Side-chain changes in a minibinder for a Mesonia response regulator domain

The target is a response regulatory domain-containing protein from Mesonia, possibly a single domain of it.

Target sequence: MENKIKIFLVDDQQIANFIMKKVISTLAIDCEVIAFDKPKEALSALSENKPHLIFLDLNMPLINGWQFLEYMQDDQETKVVILTSSIDPVDEKKSKEFPQVIHYETKPPSKEKIKAIISREIK

Starting design, a 63-residue minibinder with two helices joined by a loop: SDLEDLVKEMKEIIEKFIEKIKNDDKDDDDDDDEDIEKWIKSALAWFDFFFDLIEKEEKEEEE

Structure prediction before any mutation:
């Protein structure tokens, strides 16, 4: 009785979602990946899909990554990896206020980092 | 064929990127110039990453 890891990719840049999907497909890990370029749609999909892991961009129009985390705060089981284009230590400190956030990474993250993060969640 | 699919998707992404730049010239009532620069820089970093990935895959096929 093995369950697939379900992964959401939430980034308003379609190229980021495309490349992350491609990289994950090469890891030889049995996982289901759903990409959203609109954070509102990802929020609506949480209850039906119950993803194990979300790769979440901070800088999105309308609903930024911080607001996304606030809107999902009732979901204590889904884990979040923040992807950001900036290395501002204030943002990393702020991310620690959210217990769902397990990693804070600069984009694009390395293939090895992505593999390490996903492999940890299989256990 | 997998490379052709990747090239087609890159073309669509580039066309959407160009459209965004053109539409920004028409809308001057917003403070989004800095946001567009950040968007472009992020997209360029992903393009660089993507091209490195393709180049690595091509070398593996030659071996």
């Amino acid at each position: 009785m093995e369950n697939k890891i379900k992964i959401f990719l939430v980034d308003d840049q379609q190229i980021a979602n495309f490349i992350m999907k491609k990289v994950i497909s090469t890891l030889a890990i049995d996982c289901e990946v759903i990409a959203f370029d609109k954070p509102k749609e990802a929020l609506s999909a949480l209850s039906e899909n119950k993803p194990h892991l979300i790769f979440l961009d901070l800088n999105m129009p309308l609903i930024n990554g911080w607001q996304f985390l606030e809107y999902m705060q009732d979901d204590q089981e889904t884990k979040v990896v923040i992807l950001t284009s900036s290395i501002d230590p204030v943002d990393e400190k702020k991310s620690k206020e959210f217990p769902q956030v397990i990693h804070y990474e600069t984009k694009p993250p390395s293939k090895e980092k992505i593999k390490a993060i996903i492999s940890r969640e299989i256990k | 064929s997998d490379l052709e699919d990747l090239v087609k998707e890159m073309k669509e992404i580039i066309e959407k990127f160009i459209e965004k730049i053109k539409n920004d010239d028409k809308d001057d009532d917003d403070d989004d110039d800095e946001d567009i620069e950040k968007w472009i820089k992020s997209a360029l970093a992903w393009f660089d990453f993507f091209f490195d990935l393709i180049e690595k895959e091509e070398k593996e096929e030659e071996e």

The site includes the target's helical stretch from Q14 to T26, the segment from K107 to K111, and neighboring loops. All structures and effects here are predicted, and none rests on a binding measurement. Each variant is built from the working design, the best one so far, and compared with it. Changes are always in the binder, and target residues are identified as such.

1. What follows when the starting design receives L6A in the first helix and F47L and F50H in the second?

Result: Predicted binding is reduced. Neither design has a reliable placement on the target, so contacts cannot explain the difference. All three changes give up hydrophobic surface, which may matter. They are discarded.

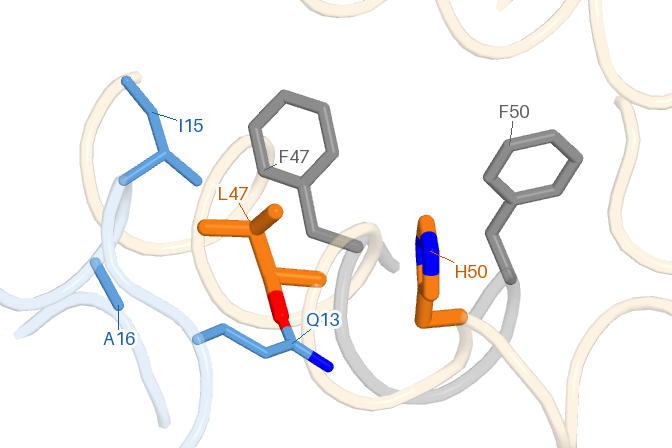
F47L and F50H near target Q13, I15 and A16, with old side chains gray, new ones orange and target residues blue. Here and below, any dashes link polar atoms that lie close in one sampled model; the description keeps to bonds found in a majority of the models.

2. How does the starting design respond to I13L in the first helix with S42A and E57Q in the second?

Result: The variant is predicted to impair binding and is dropped. Its position on the target is again uncertain, leaving no way to tell which of these fairly conservative changes is responsible.

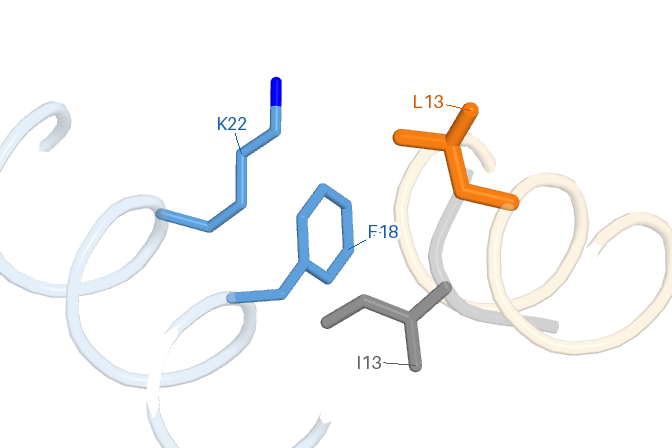
I13L with target F18 and K22.

3. What is the effect of E9D, which shortens an acidic side chain, together with F47K?

Result: Predicted binding is reduced, and the starting design stays. With no dependable model of the complex, it is only a guess that trading a hydrophobic ring for a charge at position 47 is costly.

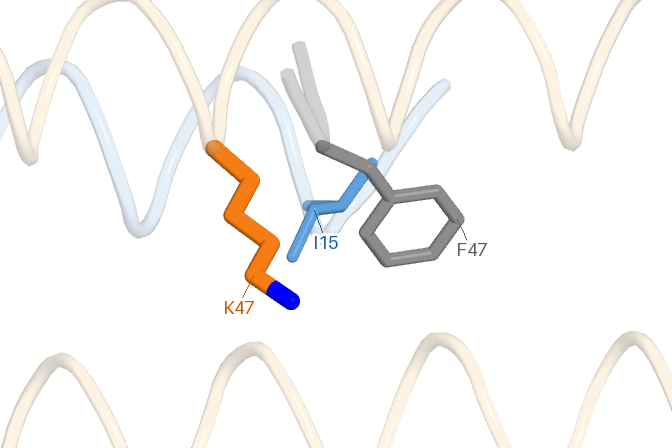
F47K beside target I15.

4. What do L6M, W46I and F49V do in combination?

Result: They are predicted to impair binding and are not kept. Two second-helix aromatics become smaller, beta-branched residues that are less suited to a helix, but the binding mode is too uncertain to confirm this explanation.

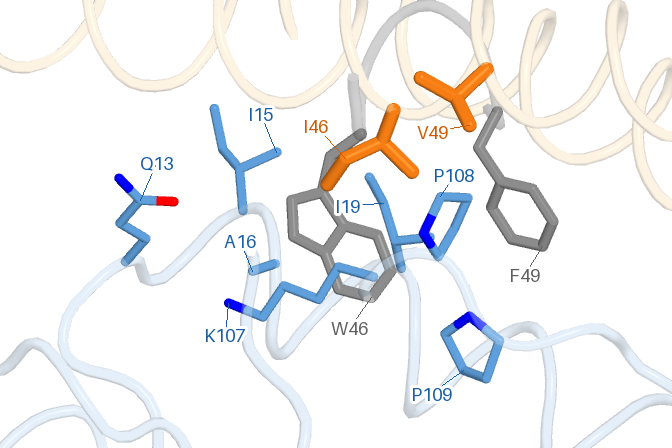
W46I and F49V with target I15, I19, P108 and neighboring residues.

5. How does the design fare with L53F and E62N, both in the second helix?

Result: Predicted binding is improved, and this becomes the working design. The binder now has a well-defined position, with F53 against target V23, T26 and K111. A broad ring suits the nonpolar parts of these side chains, including the lysine's hydrocarbon stem. N62 makes no lasting contact, so F53 is the likelier cause, although it is not tested alone.

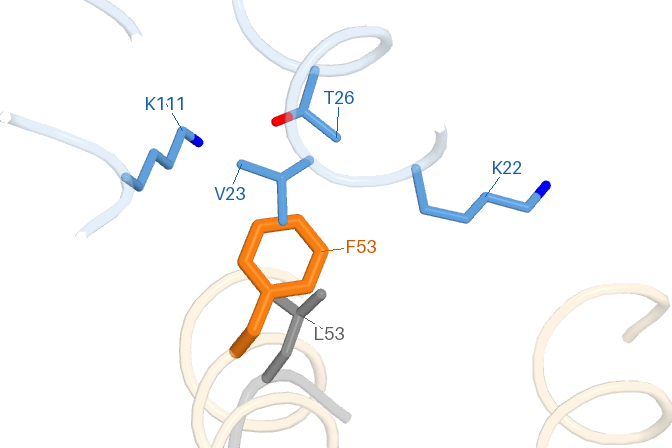
L53F with target K22, V23, T26 and K111.

6. What happens with L6D in the first helix and W39Y and S42I in the second?

Result: The set is predicted to improve binding, and all three changes carry forward. L6 lay against target F18, whereas D6 forms a salt bridge with target K22. Y39 preserves the tryptophan's contact and backbone hydrogen bond with target Q13. I42 gives up the serine's hydrogen bond to target Q13 and rests against target S85. Binder M10 also gains contact with target I19. The charge pair and added packing are both plausible contributors.

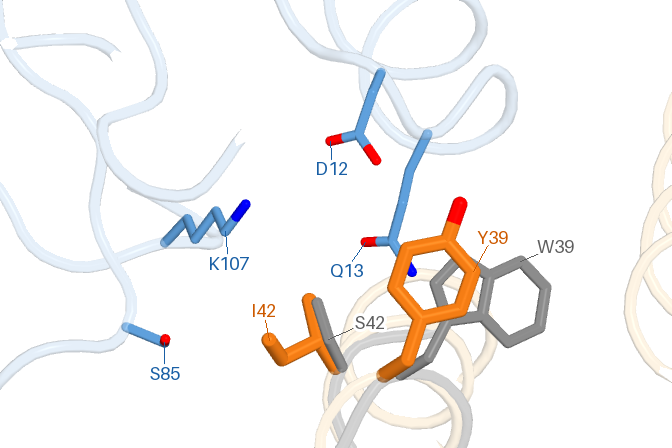
S42I and W39Y with target D12, Q13, S85 and K107.

7. Where do E9M, W46N and E57N take the working design?

Result: Predicted binding is greatly reduced, and the variant is discarded. It no longer has a clear position on the target. W46 had nestled among target I15, A16, I19, M20, K107, P108 and P109, a largely nonpolar pocket that a small polar asparagine probably cannot fill. The variant also removes E57's salt bridge with target K111 and replaces E9, which touched target F18.

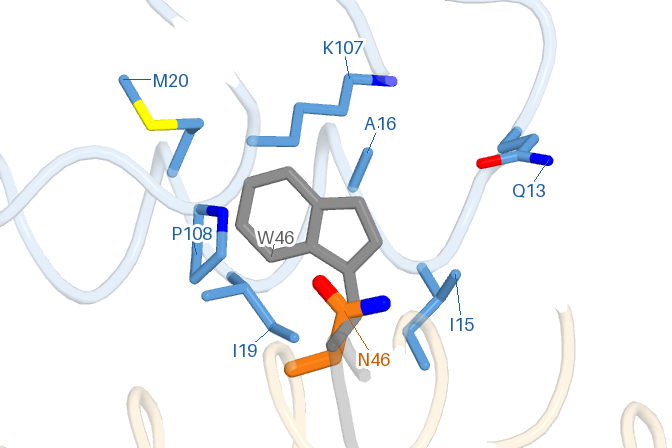
W46N among target I15, A16, I19, M20, P108 and their neighbors.

8. What comes of K11R in the first helix, D27T in the loop and A45N in the second helix?

Result: Predicted binding is essentially unchanged, so the working design stays. Positions 11 and 27 have no sustained target contact before or after. A45 sat against target P108, which N45 only grazes, and binder F53 loses a contact with target K22. These contacts appear peripheral.

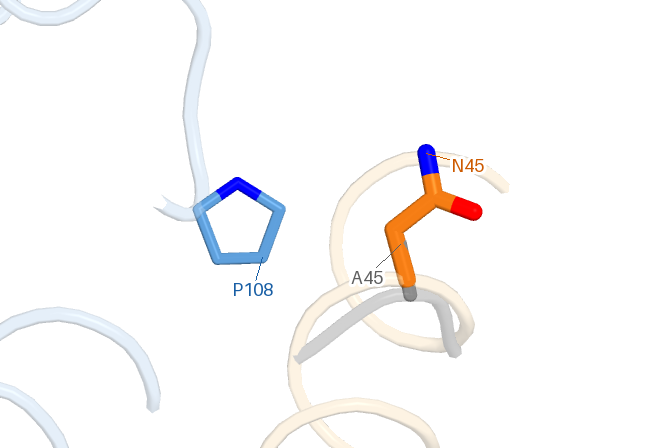
A45N beside target P108.

9. How do D27S in the loop and F49W and D52G in the second helix affect the design?

Result: They are predicted to impair binding severely and are dropped. The complex becomes poorly defined. F49 had fitted against target I19, V23 and P108, where tryptophan may be too bulky. Neither aspartate had a regular target contact, but glycine at position 52 could destabilize the helix, so either explanation is possible.

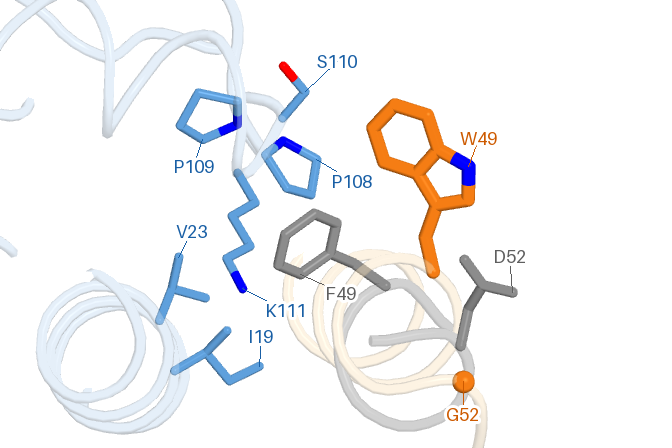
F49W and D52G with target I19, V23 and P108 to K111.

10. What is the outcome of D6E and K20T in the first helix with F53Y in the second?

Result: Predicted binding is sharply reduced, the binder's placement becomes uncertain, and the changes are rejected. F53 had contacted target K22, V23, T26 and K111, and tyrosine adds a hydroxyl that may lack room or a partner there. E6 keeps the charge that paired with target K22 but alters its reach. Binder K20 had no persistent target contact.

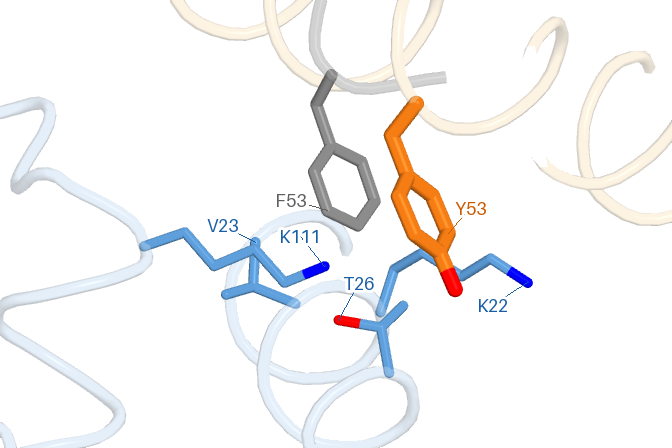
F53Y with target K22, V23, T26 and K111.

11. What if F53Y is paired with F50W?

Result: This pair is predicted to impair binding strongly and is set aside. No reliable arrangement remains. F50 had rested on target F18 and I19, a hydrophobic patch where a larger ring might not fit, but its effect cannot be separated from that of F53Y.

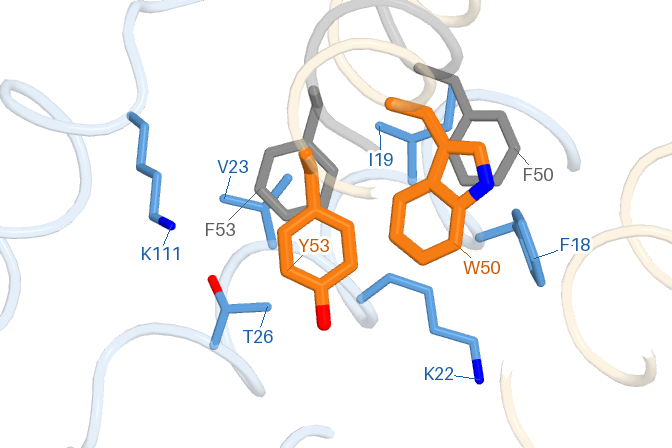
F53Y and F50W with target F18, I19, K22, V23, T26 and K111.

12. And what if F53Y comes with A43E and F50L?

Result: Predicted binding is again greatly reduced, with no settled position, and the working design stands. Leucine offers less surface than F50 did to target F18 and I19. A43 only brushed target Q13 and I15, but glutamate could bring bulk and charge into that gap.

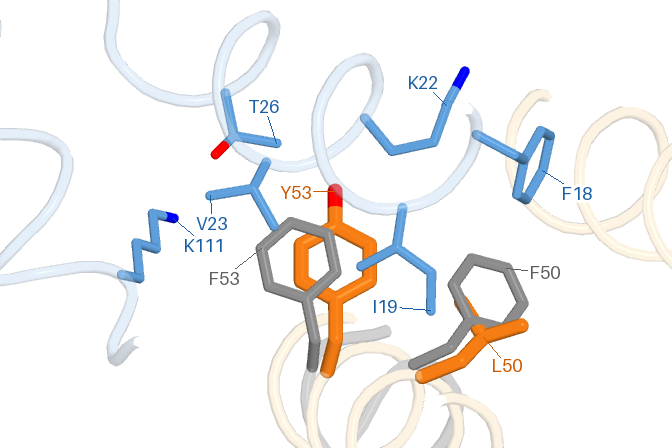
F53Y and F50L with target F18, I19, K22, V23, T26 and K111.

13. How do Y39F, I42V and F53Y perform together?

Result: The variant is predicted to impair binding severely and is discarded. Its placement is unresolved. Phenylalanine could in principle keep Y39's backbone hydrogen bond to target Q13, while valine shortens the side chain that reached target S85. F53Y is common to four large losses, making it the leading suspect, though it always has company.

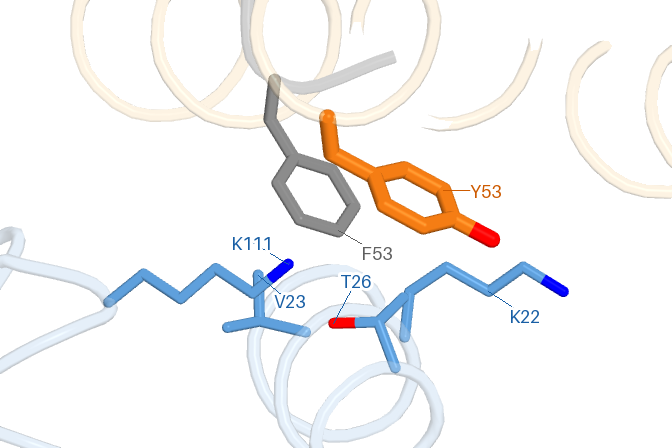
F53Y with target K22, V23, T26 and K111.

14. What do M10A in the first helix and D31Y in the loop bring?

Result: Predicted binding is improved, and both changes are kept. M10 touched target I15, F18 and I19, while A10 touches only target F18. Binder I14 now meets target I15, and F50 reaches target K22. Meanwhile, binder A45, F47 and F53 lose contact with target P108, I15 and K22, respectively. The smaller residue may let the helices settle differently. Position 31 has no stable target contact in either design, but a contribution from Y31 cannot be excluded.

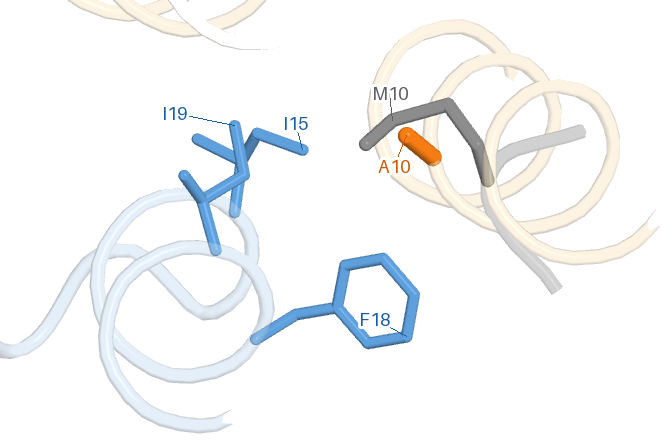
M10A with target I15, F18 and I19.

15. What follows from placing methionine in both helices, with I14M and W46M?

Result: Predicted binding is heavily reduced, and the variant, which has no clear binding mode, is dropped. Methionine is hydrophobic, but its slim chain probably cannot reproduce the broad fit of W46 between target I19 and P108. Replacing binder I14, which touched target I15, may also contribute.

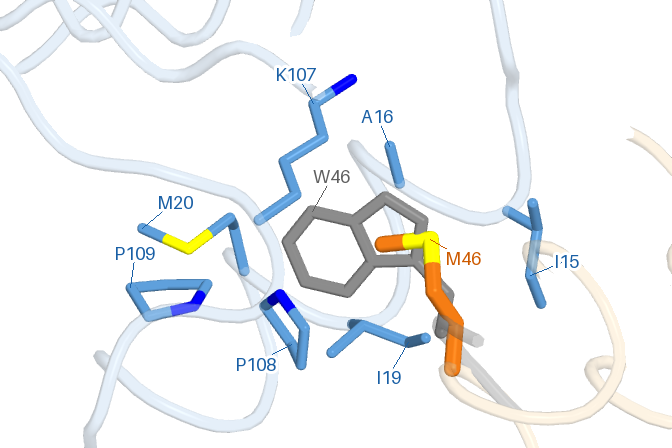
W46M among target I15, A16, I19, M20 and K107 to P109.

16. How does the design respond when two alanines change, through A10K and A43L?

Result: The pair is predicted to impair binding greatly and is not retained. The binder loses its defined position. A10 sat against target F18, and lysine would bring a positive charge to this hydrophobic area near target K22. A43 lay just within reach of target Q13 and I15, where leucine, like glutamate earlier, may be too large.

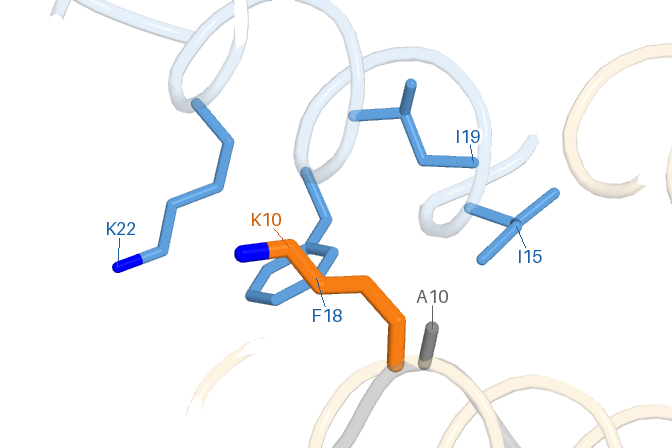
A10K with target I15, F18, I19 and K22.

17. What is the effect of S1H at the N-terminus with L3Y, I13L and I14L in the first helix?

Result: Predicted binding is improved, and all four changes join the working design. Positions 1 and 3 stay out of regular contact. L13 keeps the isoleucine's contacts with target Q14, I15 and F18, while L14 only skims target I15. Binder F17, I42 and F47 gain contact with target Q13, K107 and I15, respectively. Leucine favors helices more than isoleucine does and may help the fit. I13L also appeared in the unsuccessful second variant, so it is no guarantee of a gain.

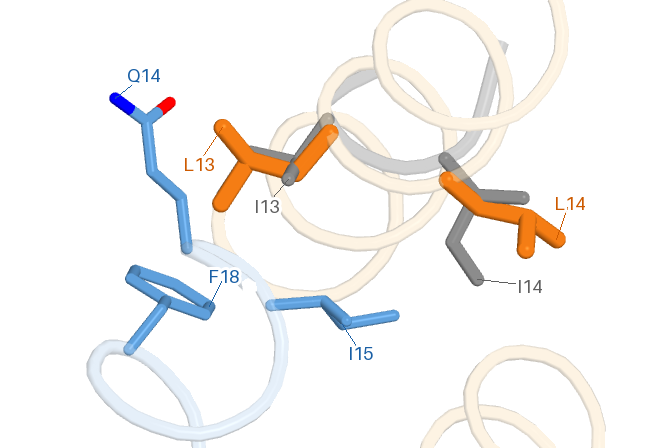
I13L and I14L with target Q14, I15 and F18.

18. What happens with D6M and F17L in the first helix and W46L in the second?

Result: These changes are predicted to impair binding drastically and are discarded. The model of the complex becomes unreliable. M6 cannot form D6's salt bridge to target K22, position 17 loses the ring that met target Q13, and leucine probably underfills W46's pocket. Every replacement of W46 has accompanied a predicted loss, although none is isolated.

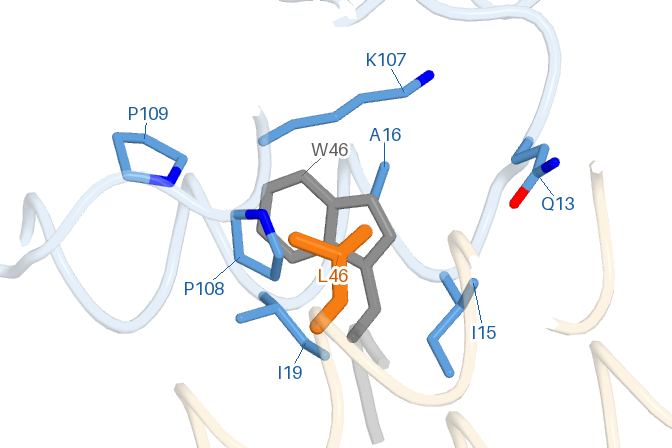
W46L with target I15, I19, P108 and neighboring residues.

19. How does the design fare with E12R and E19A in the first helix and F51M in the second?

Result: Predicted binding is improved, and the changes are kept. None of these positions has a sustained target contact before or after, but binder K16 gains a hydrogen bond to target Q14. Removing nearby negative charges might free that lysine, although the contacts do not establish a cause.

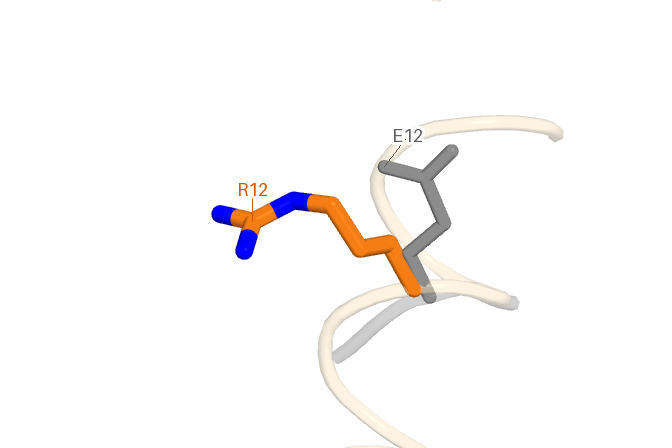
E12R, with no target residue close enough to be drawn.

This variant is the best overall, with predicted binding greatly improved over the start and a confidently modelled interface.

Final design: HDYEDDVKEAKRLLEKFIAKIKNDDKDDDDYDDEDIEKYIKIALAWFDFFMDFIEKEEKEENE

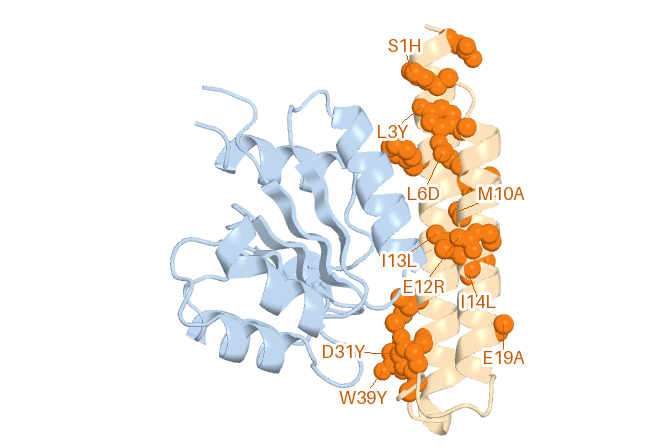
The final complex, with the target pale blue, the binder pale orange and side chains that differ from the start as orange spheres.

Because the changes came in groups, the preferences at individual positions are inferences. The predictions favor an aromatic face on the second helix. W46 fills the pocket lined by target I15, A16, I19, M20 and K107 to P109. F49 covers target I19, V23, P108 and P109, F50 meets target F18, I19 and K22, and F53 lies against target V23, T26 and K111. F47 and the aliphatic I42 extend this face to target I15 and S85, respectively.

On the first helix, the predictions favor a small A10 and a hydrophobic L13 beside target F18, with F17 against target Q13. Acidic D6 and E57 pair with target K22 and K111. Hydrogen bonds link binder K16 to target Q14 and Y39 to target Q13, the latter through the backbone. In the final model the loop joins in as well: Y31 hydrogen-bonds to target D12 and touches target P61, while D30 rests against target L62.

The predictions argue against smaller residues at position 46, tyrosine at 53, replacing the phenylalanines at 49 and 50, lysine at 10, bulk at 43, and giving up either salt bridge.